# Binding a DUF3368 domain-containing protein

The binder covers a surface of helices and adjoining loops, where nonpolar side chains lie among charged ones. It belongs to the target, a DUF3368 domain-containing protein from unclassified Candidatus Bathyarchaeota.

Target sequence, possibly one domain of the protein: MSASSDAGPLIWLARCGNLRLLEKLYSGIVIPEAVYEEAVTRGIEEGYEDALIIRGAVEAGWIRVLKPSGRFMDEVKAGERRRGVELGEGEREAMALALMEGARAFLTDDEDAHRAGVSLGLEPWGVLHVILVSVRGRLMDKRQVRVALGKMLEGGFWLSPGIIHGFHEALDKL

The starting design is a helical minibinder of 76 residues: MSEEELLFLTKEEIEEVIKDFEKVVEEVEESAKKNGVDIKSGDKDDLHKIIQEVASKHGDLMKKLRDVLTVILVEQ

In silico complex, binder last:
Amino acid sequence: MSASSDAGPLIWLARCGNLRLLEKLYSGIVIPEAVYEEAVTRGIEEGYEDALIIRGAVEAGWIRVLKPSGRFMDEVKAGERRRGVELGEGEREAMALALMEGARAFLTDDEDAHRAGVSLGLEPWGVLHVILVSVRGRLMDKRQVRVALGKMLEGGFWLSPGIIHGFHEALDKL
Amino acid sequence: MSEEELLFLTKEEIEEVIKDFEKVVEEVEESAKKNGVDIKSGDKDDLHKIIQEVASKHGDLMKKLRDVLTVILVEQ
């Protein structure tokens, strides 16, 4: 099963040395040009090593850069209006690619994109959910999780809306 | 067995860590504002520096946060 992705999950997984989890969990990742520009082109211009790792995945072919059709873009925009949210262009295009490719998974840590994705019948997944699925699939053990979380927190991940939202959701389930 | 497997946290202890973390986030936001750094769109290096300065004052909390995240992610 393939998945589409926003830039954030690619950046954070690459930064903690775990971008390959996506290769193992999904048959392929599709991203729009806007996401490639943010995660790879701009990251390389600014000297970030994670951008080189993501570029390598694109060159290896398991991350593919695609352009969504207008029909699926129209569906996403209608979903935005129904949910009363306004998405960035990269988020719209990534969700449209998920619909176009018949992918259920859409990788994002953005709350508005999460809600819009659900309304379109997608399964939005944040970085923490990817790590959780990887532990359950025996791709990571608890020590590897601790190392990955430490690297992400060092890099500023703990300030993302997805982390704060994930804490509140986890707390509600206790 | 790892140290994480021996960690027992009550719901109340988890709530306290989360509330303390929210205070640290507010402190980072306040410092970023003071230094003219936009958290969402600002320079990553400037934001990282602010985060590290604030986080260094809260070393025990950062360790507890990591442990809480590990417990949440690997618990059923």

All structures and effects on binding described here come from computation, not from measurement. Each variant is made from the best design so far, called the parent, and compared with it. Mutations always refer to the binder.

## The helical face around target Phe167

What happens when Ile18Ser + Leu65Ser puts serines into binder helices 2 and 4? Predicted affinity falls. In the parent, both residues rest against target Phe167, whereas the variant cannot be placed on the target with confidence. Small, polar serines probably cover an aromatic ring poorly, though the loss cannot be assigned to either mutation alone.

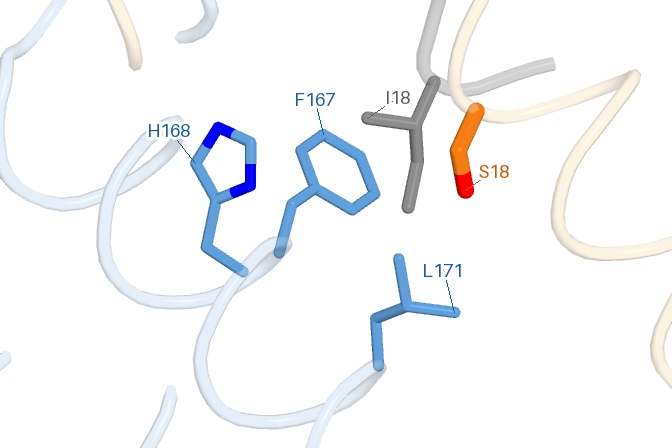
Ile18Ser is overlaid on the parent's pose, with the old side chain in gray, the new one in orange, and target Phe167, His168 and Leu171 in blue. Only one of the repeated predictions is pictured each time, with dashes for its possible hydrogen bonds; the text goes by what most predictions agree on, which may be fewer bonds.

How does Leu65Ile fare on its own? It ranks lower than the parent. Binder Leu65 touches target Phe167, but with isoleucine there is no reliable pose. The two side chains match in size and are both nonpolar, so shape may matter here: isoleucine branches closer to the backbone and is somewhat less suited to a helix.

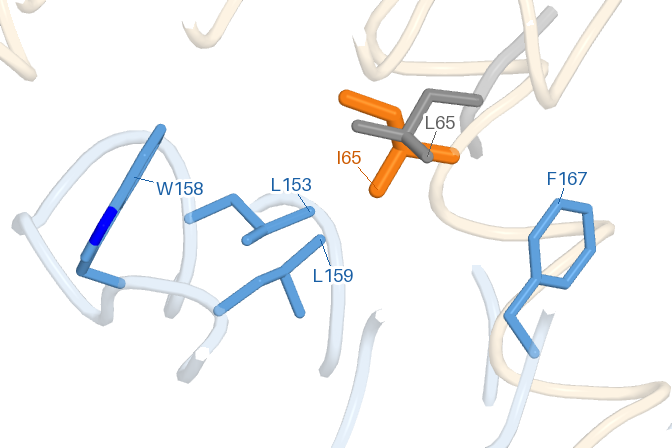
Leu65Ile is shown with target Leu153, Trp158, Leu159 and Phe167.

What does Glu5Trp + Leu69Arg do? The pair is predicted to impair binding. Binder Glu5, in helix 1, has no lasting target contact, while Leu69, in helix 4, lies against target Leu149 and Phe167. The variant's position is uncertain. Burying a charge among those nonpolar residues is a plausible cost, but the tryptophan may also contribute.

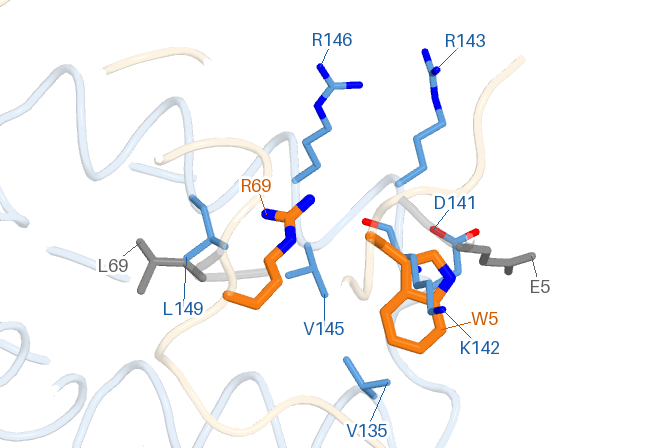
Glu5Trp + Leu69Arg is overlaid on the parent's pose near target Lys142, Val145, Arg146 and Leu149.

Where does Leu47Asn + Leu73Thr rank? It ranks worse. In the parent, Leu47 of helix 3 makes no consistent target contact, and Leu73 of helix 4 meets target Leu132 and Leu149. No dependable pose emerges for the variant. Threonine may be too short and polar for those leucines, or asparagine may disturb the binder's own packing.

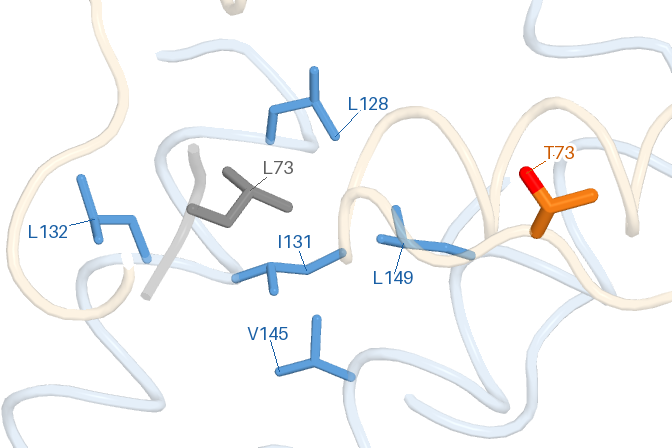
Leu73Thr is superimposed on the parent's pose beside target Leu132, Val145 and Leu149.

## The loop around target Trp158

What is the effect of Lys44Leu, in binder helix 3? Predicted affinity decreases. The lysine only grazes target Ile11, and the leucine variant cannot be positioned reliably. So faint a contact does not explain the result.

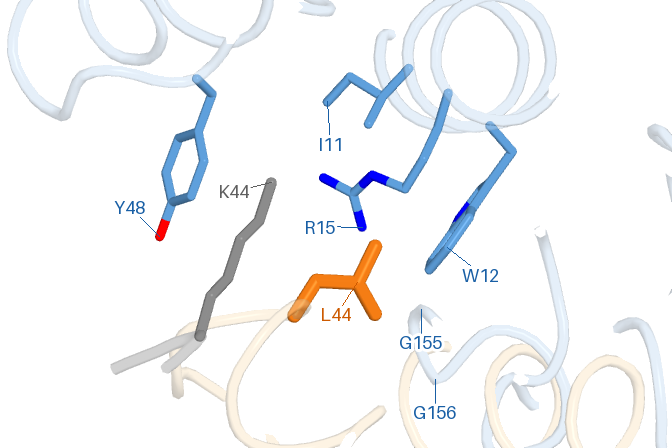
Lys44Leu is overlaid on the parent's pose near target Ile11, Trp12, Arg15 and Tyr48.

How does Glu15Leu + Val25Tyr, in helix 2, compare with the parent? The variant ranks lower. Binder Glu15 originally lies against target Leu171, and Val25 against target Trp158; the new contacts are unknown because the pose is uncertain. Tyrosine might crowd the tryptophan, but its effect cannot be separated from that of replacing the glutamate.

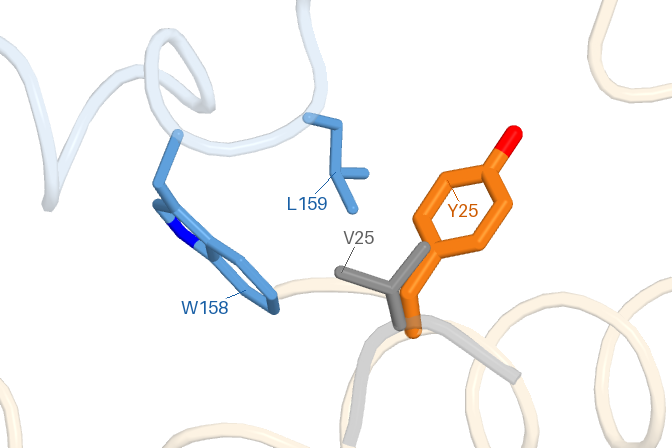
Val25Tyr is placed on the parent's pose next to target Trp158 and Leu159.

What follows from His48Ala, in helix 3? It is predicted to impair binding, so the starting design is still the parent. The histidine just brushes target Gly155, and the alanine variant has no trustworthy pose. The ring may supply useful bulk or polarity, although that light contact does little to account for the outcome.

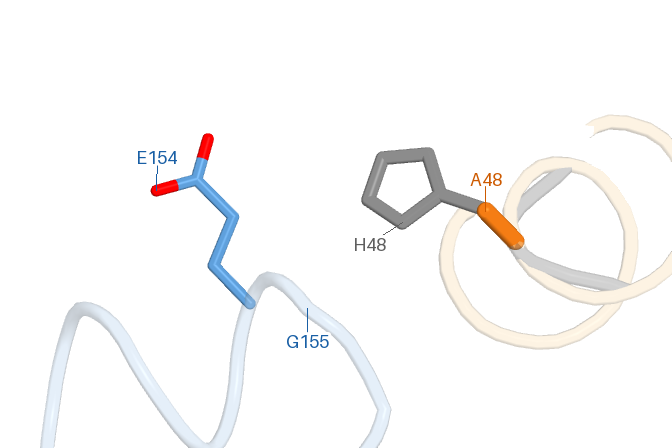
His48Ala is overlaid on the parent's pose beside target Glu154 and Gly155.

What comes of Leu7Asp + Gln52Lys, in helices 1 and 3? Predicted affinity rises sharply, and this variant becomes the parent. Binder position 7 shows no stable target contact before or after. At position 52, glutamine's hydrogen bond to the backbone of target Glu154 gives way to lysine resting on target Gly155.

Elsewhere, binder Lys11 gains a salt bridge to target Asp172, binder Ile39 meets target Trp158, and binder His48 meets target Trp12. Binder Ile18 leaves target Phe167, and binder Leu69 leaves target Leu149. A positive side chain may suit the neighborhood of acidic Glu154, and the scattered changes suggest that the interface resettles. The gain belongs to the pair, since neither mutation is tried alone.

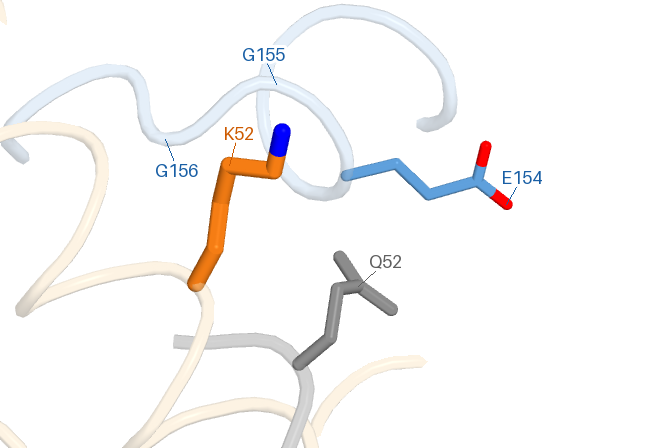
Gln52Lys is shown with target Glu154, Gly155 and Gly156.

## The flanks near target Lys142 and Leu159

How does the design respond to Val74Tyr, near the end of helix 4? Predicted affinity falls steeply. Valine touches target Lys142; tyrosine keeps that contact and also reaches target Val135 and Asp141. However, binder Lys11 no longer lies against target Leu171, nor binder Gln76 against target Ala170. The large ring may nudge the binder out of place, so that added local contact costs packing elsewhere.

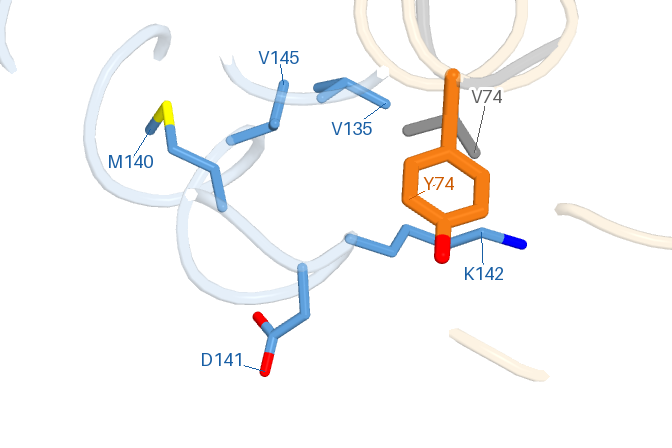
Val74Tyr appears among target Val135, Asp141, Lys142 and Val145.

What does Val25Asn do in helix 2? It is predicted to improve binding and is carried forward in the new parent. Like valine, asparagine rests on target Trp158, but it adds a hydrogen bond to the backbone of target Leu159. Loops often leave backbone groups free to pair with a compact amide, which probably explains the benefit. Binder Lys52 also gains contact with target Glu154, and binder Leu73 with target Val145. Against this, the salt bridge from binder Lys11 to target Asp172 is lost, and binder Lys40 approaches the similarly charged target Arg115.

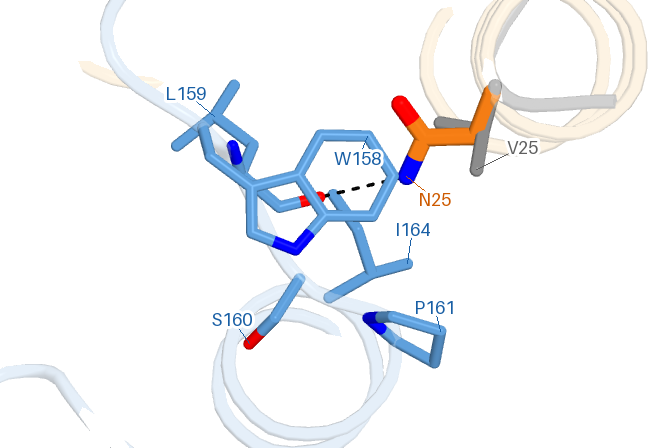
Val25Asn is shown with target Trp158, Leu159, Ser160, Pro161 and Ile164.

## The helices bearing target Arg146 and Ile164

What happens with Arg66Pro, in helix 4? The variant ranks worse. Arginine sits close to the positive target Arg146, yet also packs against it and against target Leu149 and Gly150. Proline keeps Leu149 and Gly150 and adds target Leu153. Binder Thr70 gains contacts, but binder His48 loses a hydrogen bond to the backbone of target Gly156, and binder Lys52 leaves target Glu154. Arginine's packing may outweigh the repulsion, and proline may also strain the helix.

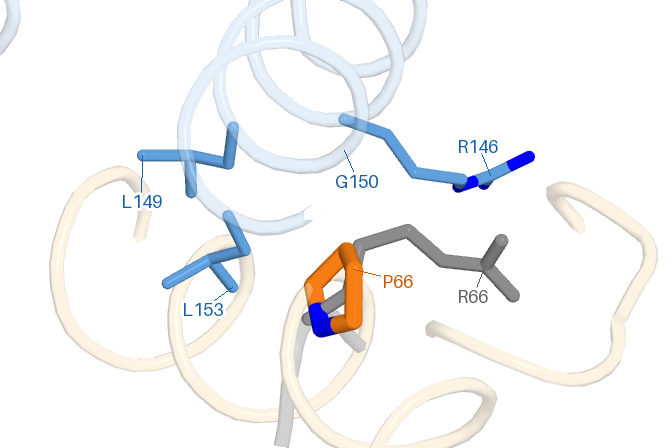
Arg66Pro is drawn beside target Arg146, Leu149, Gly150 and Leu153.

How does Glu3Asp + Gly59Pro fare? Predicted affinity is essentially unchanged, and the parent stays. In helix 1, binder Glu3 skims target Lys142, Arg143 and Arg146, and aspartate still skims Lys142 and Arg146. Position 59, in helix 4, has no persistent target contact with either residue. Keeping the negative charge at one peripheral site and altering another away from the target seems to matter little.

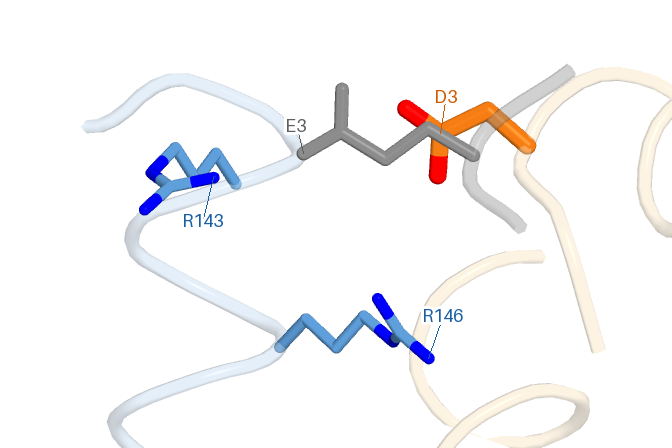
Glu3Asp is shown near target Arg143 and Arg146.

What is the result of Phe21Pro, in helix 2? Predicted affinity decreases greatly. The phenylalanine lies against target Leu159 and Ile164, while the proline variant has no reliable placement. Proline removes both a broad nonpolar ring and a backbone hydrogen bond donor, so lost packing, a distorted helix or both could be responsible.

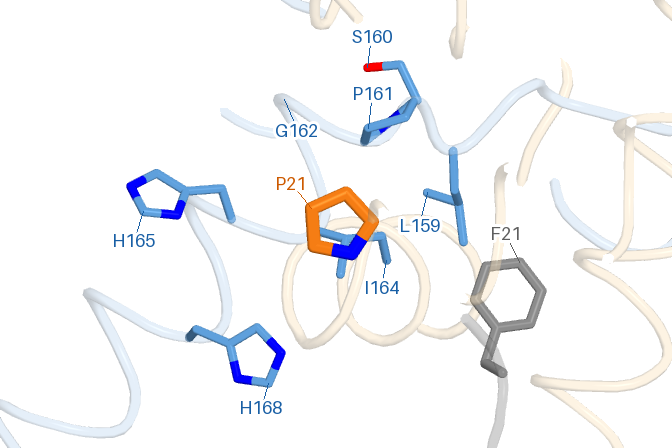
Phe21Pro is overlaid on the parent's pose near target Leu159, Pro161, Ile164 and His168.

## The nonpolar patch around target Leu149 and Phe167

Where does Leu73Met rank? It is about level with the parent and is not kept. Both side chains touch target Leu132, Leu149 and Phe167, but methionine trades target Val145 for Leu128 and Ile131. Other contacts lapse, including hydrogen bonds from the binder's ends to target Arg146 and Ala170. The pocket appears to accept either nonpolar residue, with no net reward for a longer reach.

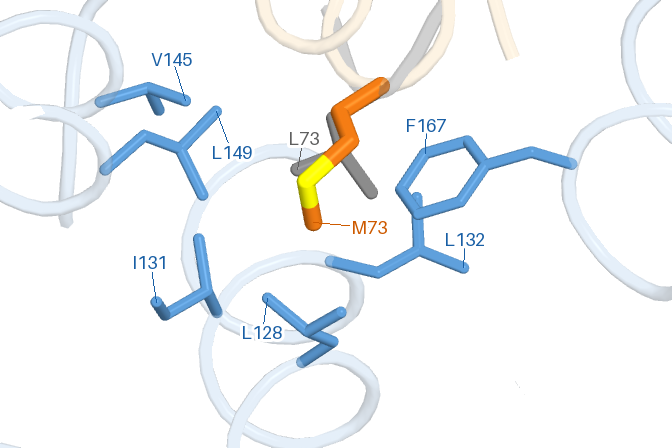
Leu73Met appears among target Leu128, Ile131, Leu132, Val145, Leu149 and Phe167.

What does Glu3Asp + Arg66Ala bring? It ranks far lower. Binder position 3 remains peripheral, now just brushing target Arg143. Alanine at 66 retains target Leu149 but gives up Arg146 and Gly150. Binder Thr70 gains target Lys142, while binder Glu15, His48 and Lys52 lose interactions with target Leu171, Gly156 and Glu154, respectively. Since Glu3Asp is tolerated alongside Gly59Pro, losing the long arginine is the likelier cause, though Arg66Ala is not tested alone.

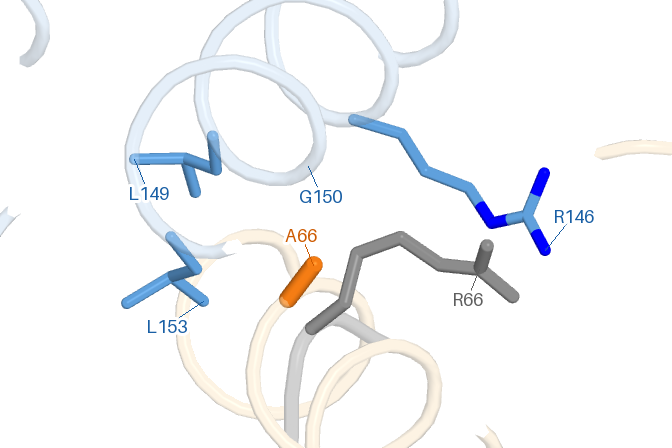
Arg66Ala is shown with target Arg146, Leu149, Gly150 and Leu153.

How does Leu69Met compare? Predicted affinity holds about steady, so leucine stays. Leucine touches target Phe167, and methionine extends this to target Leu128, Leu149, Leu153 and Leu159. Meanwhile, among other shifts, binder Leu73 loses target Val145 and Phe167. Positions 69 and 73 lie a helical turn apart and may share a limited space, with gains at one offset at the other.

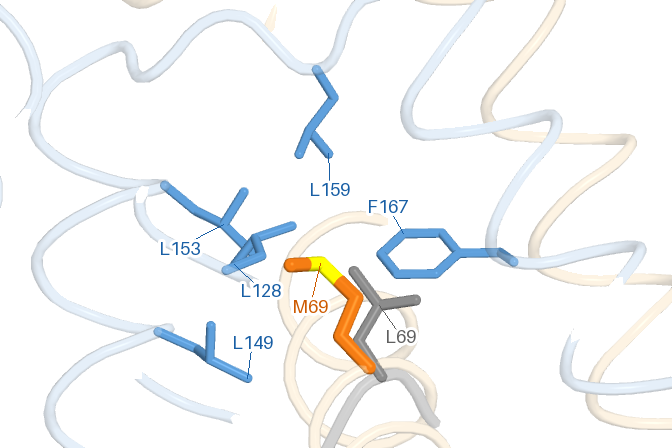
Leu69Met is drawn with target Leu128, Leu149, Leu153, Leu159 and Phe167.

What happens with Ile18Leu + Phe21Tyr, in helix 2? The variant ranks about the same, and the parent is retained. Leucine keeps isoleucine's contact with target His168 and adds Phe167, while tyrosine covers target Leu159 and Ile164 as phenylalanine does. Binder Leu65 and Leu69 gain target Leu159, but binder Leu73 loses target Val145. Both mutations largely preserve side-chain character, which may be why the pair is tolerated.

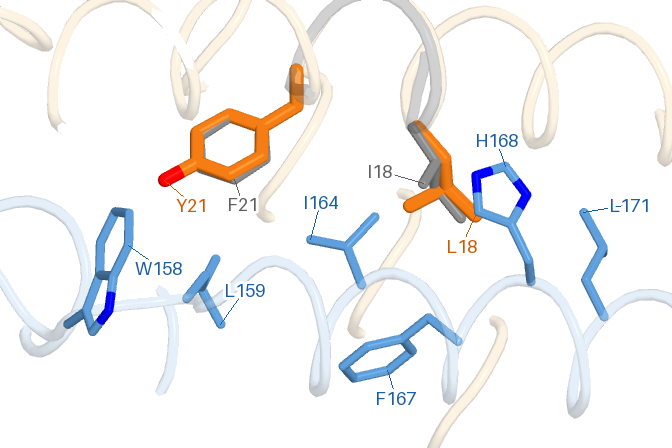
Ile18Leu + Phe21Tyr is shown with target Leu159, Ile164, Phe167 and His168.

## The whole interface

The best design carries Leu7Asp + Val25Asn + Gln52Lys, ranks far higher than the start, and has a confidently predicted interface.

Its sequence is: MSEEELDFLTKEEIEEVIKDFEKVNEEVEESAKKNGVDIKSGDKDDLHKIIKEVASKHGDLMKKLRDVLTVILVEQ

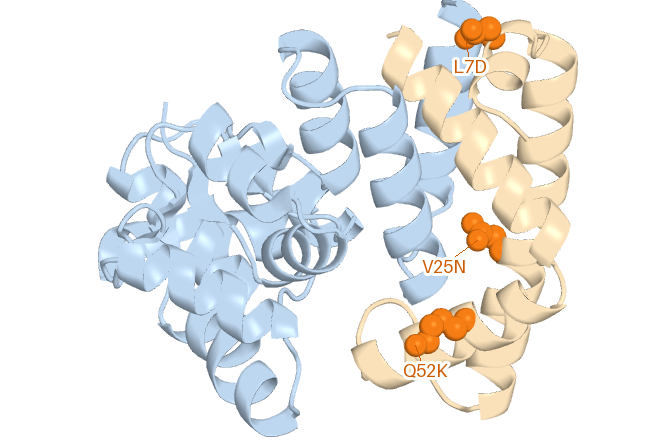
The final complex shows the target in pale blue and the binder in pale orange, with the side chains from Leu7Asp + Val25Asn + Gln52Lys as orange spheres.

The predictions favor nonpolar cover for target Leu132, Leu149, Leu153 and Phe167, supplied by leucine at binder position 65 and leucine or methionine at 69 and 73. Along helix 2, they favor an aliphatic residue at 18 and an aromatic ring at 21, the latter facing target Leu159 and Ile164.

Around the target's Trp158 loop, they favor side chains that both pack and hydrogen bond to the backbone, as binder Asn25 and His48 do. Binder Asp7 and Lys52 are favored as a pair: in the final model, Asp7 forms a salt bridge with target Lys142, and Lys52 rests on target Glu154 and Gly155. Binder Lys44, which there pairs with target Glu38, is worth keeping, as is the long Arg66 despite its positive neighbor.

The predictions argue against proline at binder positions 21 and 66, isoleucine at 65 and bulky tyrosine at 74. Less directly, because the evidence comes from paired mutations, they also discourage alanine at 66 and polar or charged residues in the nonpolar center.